The target was a 2Fe-2S iron-sulfur cluster-binding protein from Cyanophyceae. Its site comprised short, acid-rich helical segments with neighboring loops and a strand, and the binder was an antibody Fv. No binding was measured: all structures and outcomes were computed.

Target sequence: MSVNIKFVLPSGETFLLSGEEGESLLQLKQSYPSELNDLECACEGSLACSTCHVIVDKIHYPMTGEISDEENDMLDLAPKVTATSRLGCQVKLTKQLEGAIFTIPSNNRNTSLSSR

Starting binder: VH: EVKLVESGGGLVQPGGSLRLSCATSGFTLFRRKFAWVRQPPGKALEWLAFISYKGLPDTTDYSASVKGRFTISRDNSQSILYLQMNTLRAEDSATYYCARAGSSSRAAPYWGQGTLVTVSA VL: QVLMTQTPLSLPVSLGDQASISCRSSQSLLDSNGKNLVEWYLQKPGQSPKLLIYKNSNRFSGVPDRFSGSGSGTDFTLKISRVEAEDLGVYYCFQSLYGPSTFGGGTKLEIK

Predicted starting complex, target first:
Amino acid sequence: MSVNIKFVLPSGETFLLSGEEGESLLQLKQSYPSELNDLECACEGSLACSTCHVIVDKIHYPMTGEISDEENDMLDLAPKVTATSRLGCQVKLTKQLEGAIFTIPSNNRNTSLSSR
Amino acid sequence: EVKLVESGGGLVQPGGSLRLSCATSGFTLFRRKFAWVRQPPGKALEWLAFISYKGLPDTTDYSASVKGRFTISRDNSQSILYLQMNTLRAEDSATYYCARAGSSSRAAPYWGQGTLVTVSA
Amino acid sequence: QVLMTQTPLSLPVSLGDQASISCRSSQSLLDSNGKNLVEWYLQKPGQSPKLLIYKNSNRFSGVPDRFSGSGSGTDFTLKISRVEAEDLGVYYCFQSLYGPSTFGGGTKLEIK
């Protein structure tokens, strides 16, 4: 079933987007590549980069599921990490996430290669 | 590198209180799960207290031997884990370790060096 | 609280021997995903415990392949195929399925 969520871009622009339960935010980015251009997802969910980093609103963060050690290790390398940060490829949409807000931080670059 | 360093151990009288600190570095504290484990001299390890991250606030649990007397907490801004120990007894005398547990189980690959607590008159 | 019973209490060996340490739990440690949530630690004198095996059969990073864990349900075994001097110390089994988690009583591996 459909889940409606909001993305806040580094510019401050927002998009209300719709995805299906069970889809990750990586899969959602693939459905909305123009709207979510700032969400790079360079390693395509392999946990080899932090470019799918999103900040989840405090109300919905507990509903995003458990964070693996691999995700936490990669987030520790990410710029602008917060207490409610996740890697979007690891967050799957559920009905509990209806109305959730995901903020894309600026400088969301691939840290595994130390590239620009 | 992942580091945990306990401090705050010492000599305390029965019925007294003590707060142990575990300074952490090499990782972001607030997304990790932690435990306190103790070991009386010459005896087996005892798991005491666990703190998980489940959003805000944290969730905790305790062994029956310390529940109601000990409190695990963390200060994410200072990267410090705490164990508040109240109503101390002679049987609480031990080396106290902090440990970082894994995300999917309570298995703990990272441990501090321990701090000694002695409860005696 | 789940009781973890380790045997033997002390295990004297010669270097190069195979060693086996047993751990029995008072309740099944098999989770709903078919994983046995049993861990094994080694503590050398004056040191903190070190994780060897997690979820019954997975070696933690850097642990030699001479260490292996096996068993299911309530009966678990740690095997060391060829004991080396670095392996001496006290071994603890640990259950991570039920809160509060519990350690076994320990098994001292020592030279005969």
């Amino acid at each position: 079933m459909s889940v409606n969520i909001k993305f806040v871009l580094p510019s401050g622009e927002t998009f209300l987007l719709s995805g299906e339960e069970g889809e990750s935010l990586l899969q959602l980015k693939q459905s909305y590549p123009s709207e979510l251009n700032d969400l790079e997802c360079a390693c395509e969910g392999s946990l080899a980069c932090s470019t799918c980093h999103v900040i989840v609103d405090k109300i919905h963060y507990p509903m995003t599921g458990e964070i693996s050690d691999e995700e936490n290790d990669m987030l520790d390398l990410a710029p602008k990490v917060t207490a409610t940060s996740r890697l979007g490829c690891q967050v799957k949409l559920t009905k509990q996430l209806e109305g959730a807000i995901f903020t894309i931080p600026s400088n969301n670059r691939n840290t595994s290669l130390s590239s620009r | 590198e992942v580091k945990l360093v306990e401090s705050g151990g010492g000599l305390v009288q029965p019925g007294g209180s003590l707060r142990l600190s575990c300074a952490t570095s090499g990782f972001t504290l607030f997304r990790r799960k932690f435990a306190w484990v103790r070991q009386p001299p010459g005896k087996a390890l005892e798991w005491l207290a666990f703190i998980s991250y489940k959003g805000l606030p944290d969730t905790t649990d305790y062994s029956a031997s310390v529940k109601g007397r000990f409190t695990i907490s963390r200060d994410n801004s200072q990267s410090i884990l705490y164990l508040q120990m109240n109503t101390l007894r002679a049987e609480d005398s031990a080396t106290y370790y902090c440990a970082r547990a894994g995300s999917s189980s309570r298995a703990a690959p990272y441990w501090g060096q321990g701090t000694l607590v002695t409860v005696s008159a | 609280q789940v009781l973890m019973t380790q045997t033997p209490l002390s295990l004297p060996v010669s270097l190069g021997d195979q060693a086996s340490i047993s751990c029995r739990s008072s309740q099944s440690l098999l989770d709903s995903n078919g994983k046995n949530l049993v861990e094994w630690y080694l503590q050398k004198p004056g040191q903190s415990p070190k994780l060897l095996i997690y979820k019954n059969s997975n070696r933690f990073s850097g642990v030699p392949d001479r260490f292996s864990g096996s068993g299911s349900g309530t009966d678990f075994t740690l095997k060391i195929s060829r004991v080396e001097a670095e392996d001496l110390g006290v071994y603890y089994c640990f259950q991570s399925l039920y809160g509060p988690s519990t350690f076994g009583g320990g098994t001292k591996l020592e030279i005969k």

H: and L: mark heavy- and light-chain residues, numbered sequentially along each chain; target residues have no prefix. Initially, CDR-H1 met N72, D73, D76 and the T82–A83 loop, CDR-H2 lay near Y61, and CDR-H3 touched S68 and D69. Each round modified the reference, the best design up to that point.

In round 1, the model suggested that H:G55A left affinity much higher than before. This CDR-H2 glycine had only grazed P62, whereas alanine packed against Y61, plausibly supplying a small nonpolar surface for the ring. H:F30 also reached V81, and H:S104 and L:K55 engaged E66, although H:Y53 lost a hydrogen bond to A83. The variant became the reference.

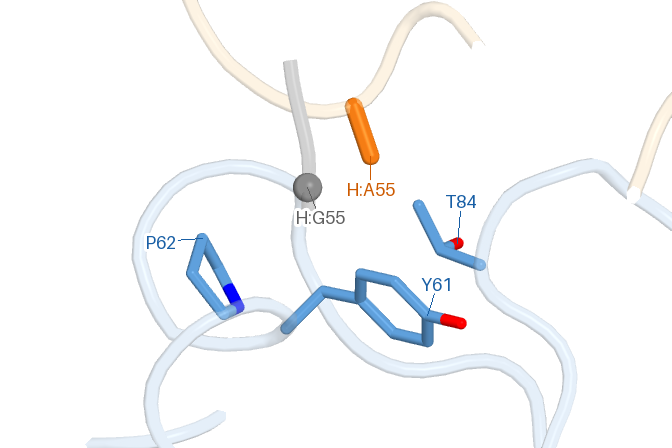
H:G55A near Y61, P62 and T84, with the old side chain gray, the new one orange and target residues blue. The close-ups each come from a single predicted structure, whose polar contacts are dashed; the description keeps to bonds found in a majority of the models.

Engineered into the reference in round 2, H:F30P+H:R31D+H:G102K+H:S104F sharply loosened predicted binding. No reliable pose emerged. H:F30 had packed on V81, T82 and A83, while H:R31 had hydrogen-bonded to N72 and paired with D76. Removing the ring and placing an acid near D76 were plausible causes, but could not be separated from the CDR-H3 replacements.

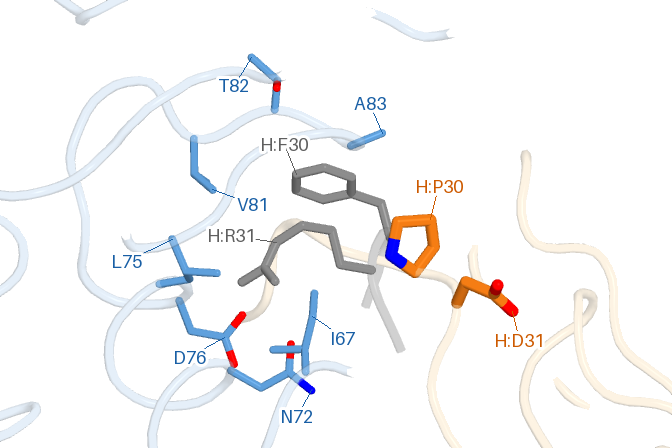
H:R31D and H:F30P with N72, L75, D76 and V81–A83.

When H:R32H was applied in round 3, expected binding fell steeply, and the complex could not be placed with confidence. In CDR-H1, the arginine had formed salt bridges with D73 and D76 and hydrogen-bonded to the N72 backbone. Histidine, shorter and mostly neutral, probably could not span these partners.

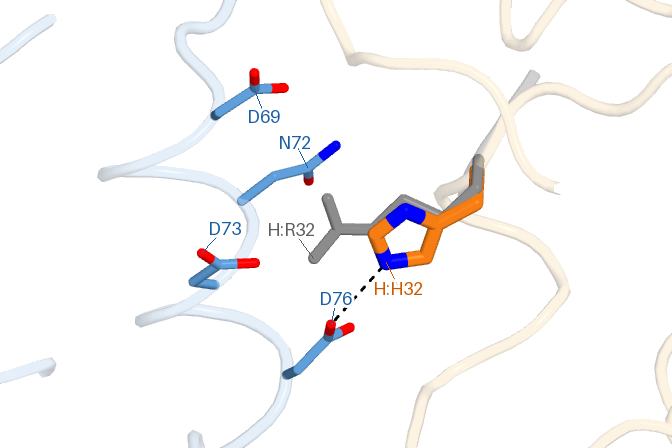
H:R32H with D69, N72, D73 and D76.

In round 4, H:T28L+H:Y53D+H:G102S+H:A108P was predicted to be affinity-enhancing. Leucine still packed on D76 and hydrogen-bonded to it through the backbone, so the threonine hydroxyl appeared dispensable. H:D53 gave up the tyrosine's contacts with Y61 and A83, but H:K54 now packed on A83 and H:R31 bonded to its backbone. H:S102 only brushed D69, and H:P108 made no lasting contact. No replacement could be credited individually, and all four were retained.

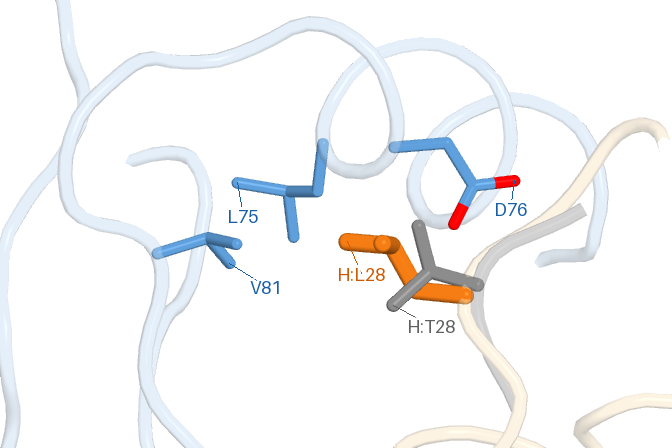
H:T28L beside L75, D76 and V81.

With H:F27R+H:L28R+H:R32Y+H:S103T in round 5, computed affinity decreased greatly relative to the reference. The new arginines made hydrogen bonds around D76, and H:T103 stayed against I67–D69. However, tyrosine offered a hydrogen bond to D73 where H:R32 had formed salt bridges with D69, D73 and D76. Positive charge added nearby apparently did not compensate.

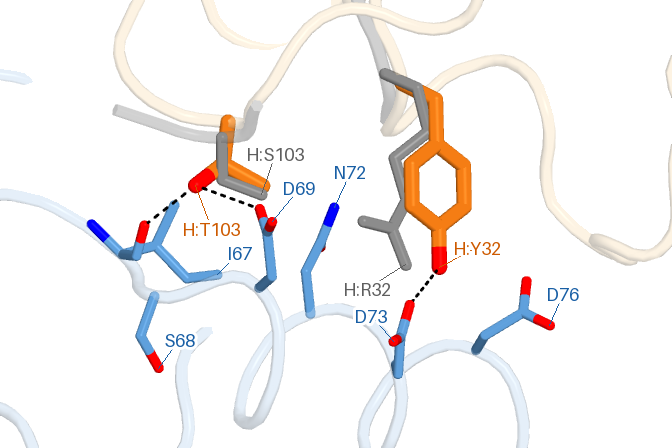
H:S103T and H:R32Y with I67–D69, N72, D73 and D76.

For round 6, the model indicated that H:F30Y+H:R31S+H:R100K+H:S104N left affinity far lower, with no dependable pose. H:R31 had linked N72 to the backbone of T82, A83 and S85, a span probably beyond serine. The hydroxyl added at H:30, beside V81, might also have contributed.

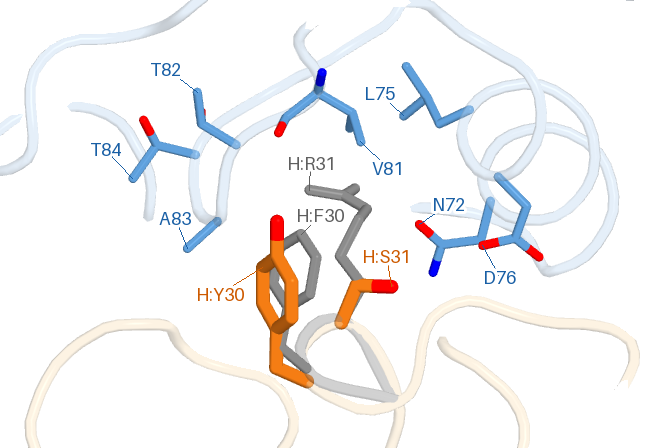
H:R31S and H:F30Y overlaid on the reference pose, near N72, D76 and V81–T84.

Introduced in round 7, H:F27L+H:L28N+H:R31K+H:R100I markedly weakened modelled binding and left the pose uncertain. H:F27 and H:R100 had been marginal contacts, while H:L28 had rested on D76. Lysine kept the charge of H:R31 but lacked its branched guanidinium group, which can donate hydrogen bonds in several directions.

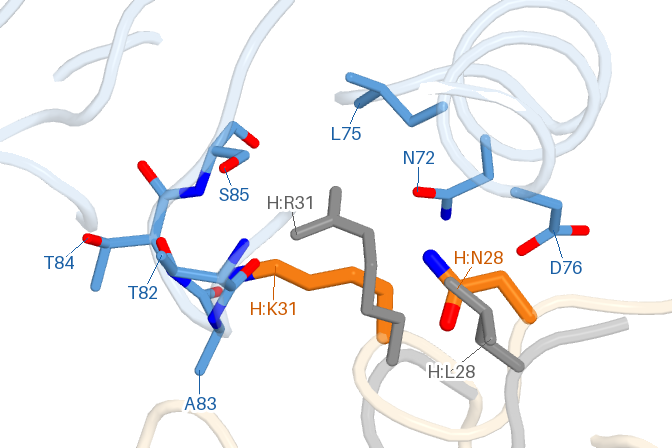
H:R31K and H:L28N overlaid on the reference pose, near N72, D76 and T82–S85.

With H:F27V+H:R31K+H:S102P applied in round 8, predicted binding dropped sharply, again without a credible complex. H:F27 and H:S102 had scarcely reached the target, so loss of the H:R31 hydrogen bonds was the likeliest explanation. Altered loop shape, particularly from proline, remained possible.

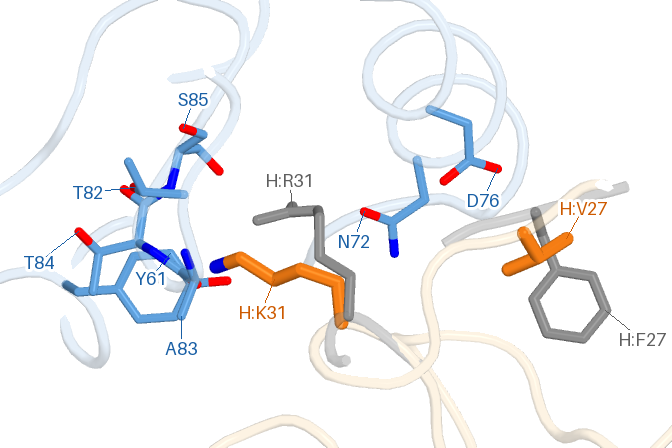
H:R31K and H:F27V overlaid on the reference pose, near N72, D76 and T82–S85.

In round 9, H:R31E+H:R32I+H:S102L+H:S104E was modelled as strongly affinity-lowering, and no trustworthy pose was found. Both CDR-H1 arginines were removed and two acids introduced opposite an acidic surface, presumably exchanging attraction for repulsion.

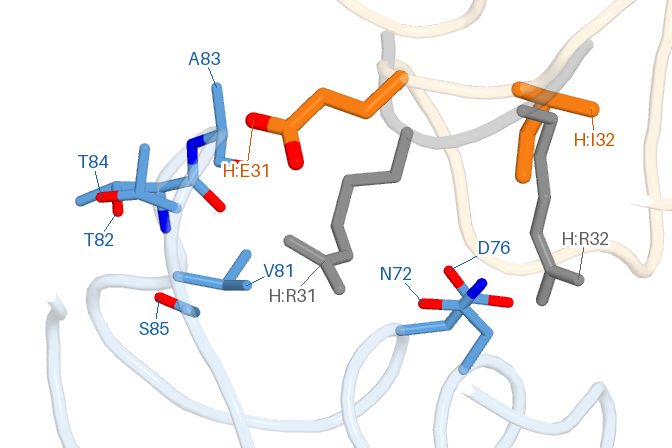
H:R31E and H:R32I overlaid on the reference pose, near N72, D76 and V81–S85.

With H:L29F+H:K54E+H:S104T+H:P109I in round 10, predicted affinity increased over the reference. The replaced positions changed little at the interface: H:E54 still packed on A83 and H:T104 on E66, while H:I109 grazed D69 and H:F29 made no stable contact. Elsewhere, H:R100 gained a salt bridge with D73, H:S102 a hydrogen bond to D69, and H:R31 packing on V81. The benefit may therefore have come indirectly, from better-seated loops. All four were carried forward.

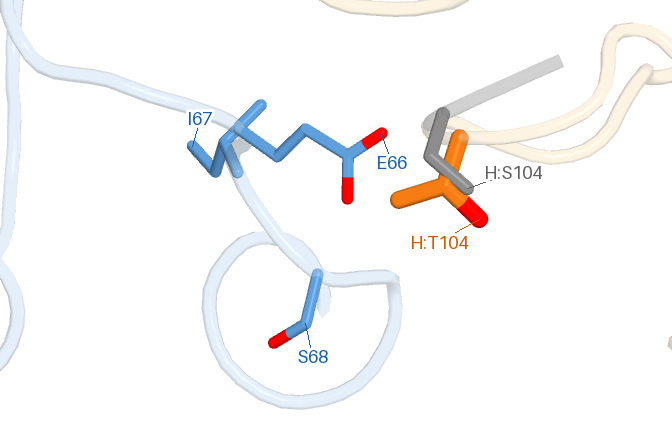
H:S104T beside E66, I67 and S68.

The model suggested that H:D53P+H:I109S+L:S57T+L:S101F, in round 11, left affinity about where it was. None of the new residues engaged the target consistently. H:L56 gained packing on Y61, while some contacts with V81 and A83 disappeared. The reference was kept.

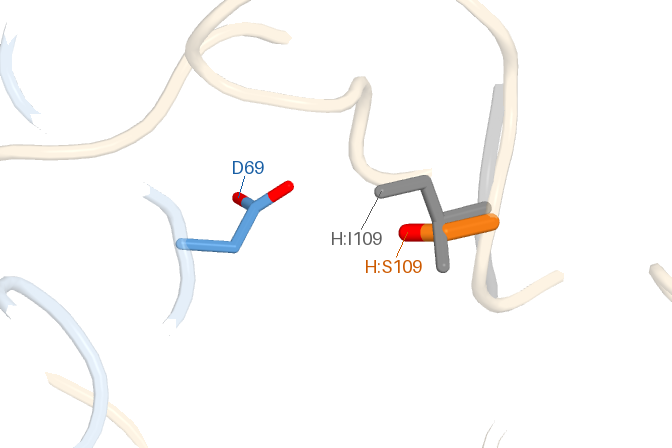
H:I109S near D69.

Built into the reference in round 12, H:R32D+H:L56F+H:S103M+H:I109N loosened predicted binding. Aspartate hydrogen-bonded to N72 but lost the arginine's salt bridges and sat near the like-charged D76. Methionine gave up the serine's side-chain hydrogen bonds to D69 and N72. H:F56 added packing on Y61 and P62, possibly softening the loss, although the contacts did not establish why this variant suffered less than H:R32H.

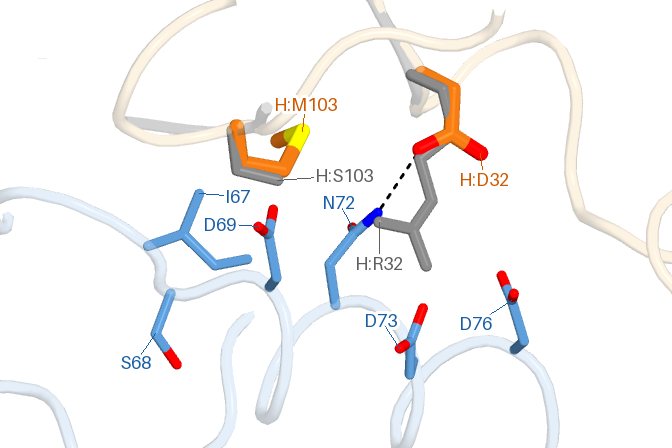
H:S103M and H:R32D with I67–D69, N72, D73 and D76.

When H:I109L+L:L29V+L:Y98H+L:G99L was applied in round 13, expected binding stayed essentially flat. Leucine skimmed D69 as isoleucine had, and the light-chain positions had no persistent target contact before or after. The replacements were not adopted.

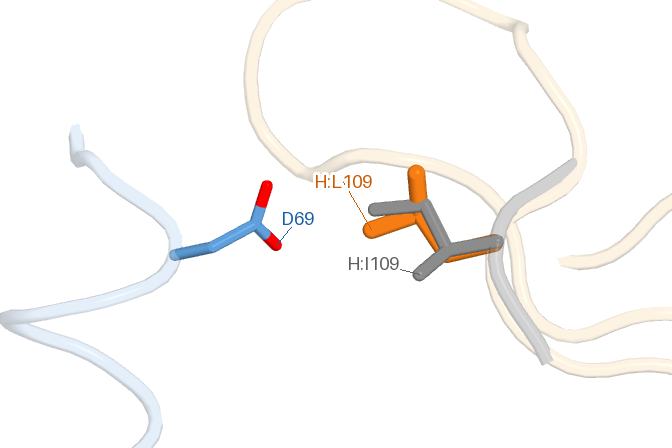
H:I109L near D69.

In round 14, H:S52K+H:L56Y+H:T104D was computed to be affinity-enhancing. Tyrosine packed on Y61 and P62, where leucine had made no regular contact; aromatic rings commonly pair well with tyrosine and proline. H:K52 did not engage the target, and H:D104 kept the E66 contact while lying near the like-charged D69. The new packing was the most plausible benefit, though it was not isolated. The variant became the reference.

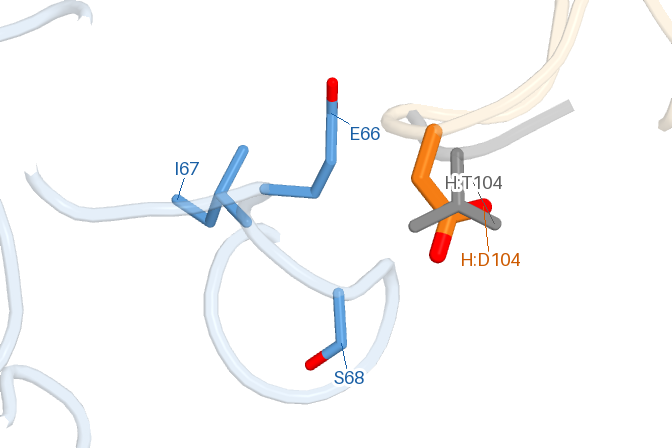
H:T104D beside E66, I67 and S68.

With H:R100L in round 15, modelled affinity decreased relative to the reference. Leucine lost the salt bridge from CDR-H3 to D73, and H:R32 also lost its bridge to D69. The arginine thus appeared both to complement the acidic patch and to support neighboring contacts.

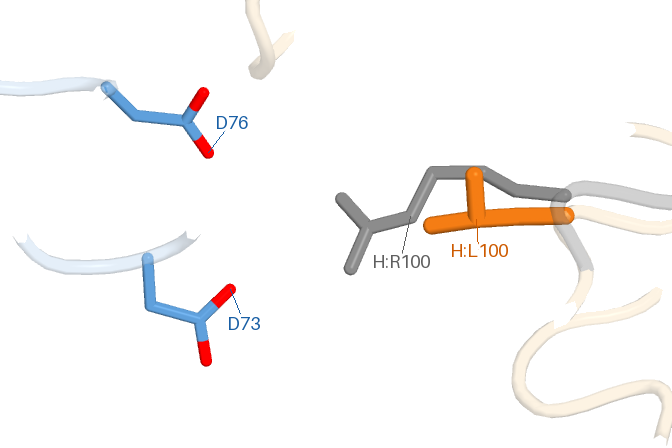
H:R100L with D73 and D76.

The best design was that of round 14, which accumulated the replacements of rounds 1, 4, 10 and 14. It was predicted to bind far better than the start, with a confidently modelled interface.

Final binder: VH: EVKLVESGGGLVQPGGSLRLSCATSGFLFFRRKFAWVRQPPGKALEWLAFIKDEAYPDTTDYSASVKGRFTISRDNSQSILYLQMNTLRAEDSATYYCARASSDSRAPIYWGQGTLVTVSA VL: QVLMTQTPLSLPVSLGDQASISCRSSQSLLDSNGKNLVEWYLQKPGQSPKLLIYKNSNRFSGVPDRFSGSGSGTDFTLKISRVEAEDLGVYYCFQSLYGPSTFGGGTKLEIK

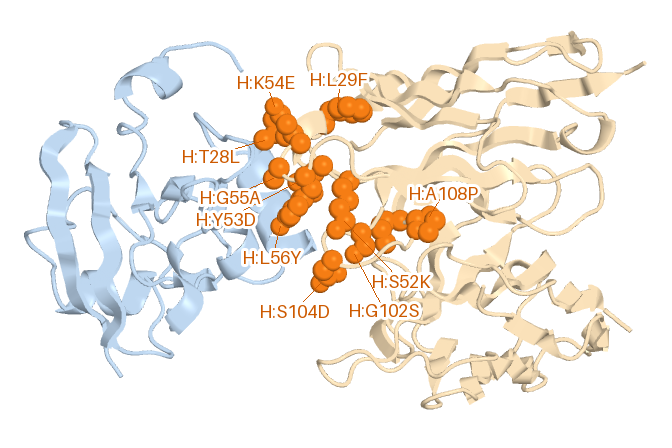
The final complex, with the target pale blue, the binder pale orange and side chains differing from the start as orange spheres.

Overall, the predictions favored arginines at H:32 and H:100 against the D69, D73 and D76 patch, each supported by a single replacement. They also favored arginine at H:31, linking N72 to the T82–S85 backbone: every variant lacking it, even with lysine, lost a reliable pose, though all carried other changes. Around this core, the preferred design had serines at H:102 and H:103 bonding to D69, nonpolar H:L28 and H:F30 against V81, and alanine at H:55 with an aromatic ring at H:56 beside Y61 and P62. The sampled light-chain positions and H:109 appeared permissive, and acids were tolerated at H:53, H:54 and H:104. The changes to avoid were those that shortened, neutralized or reversed the charge of the three arginines.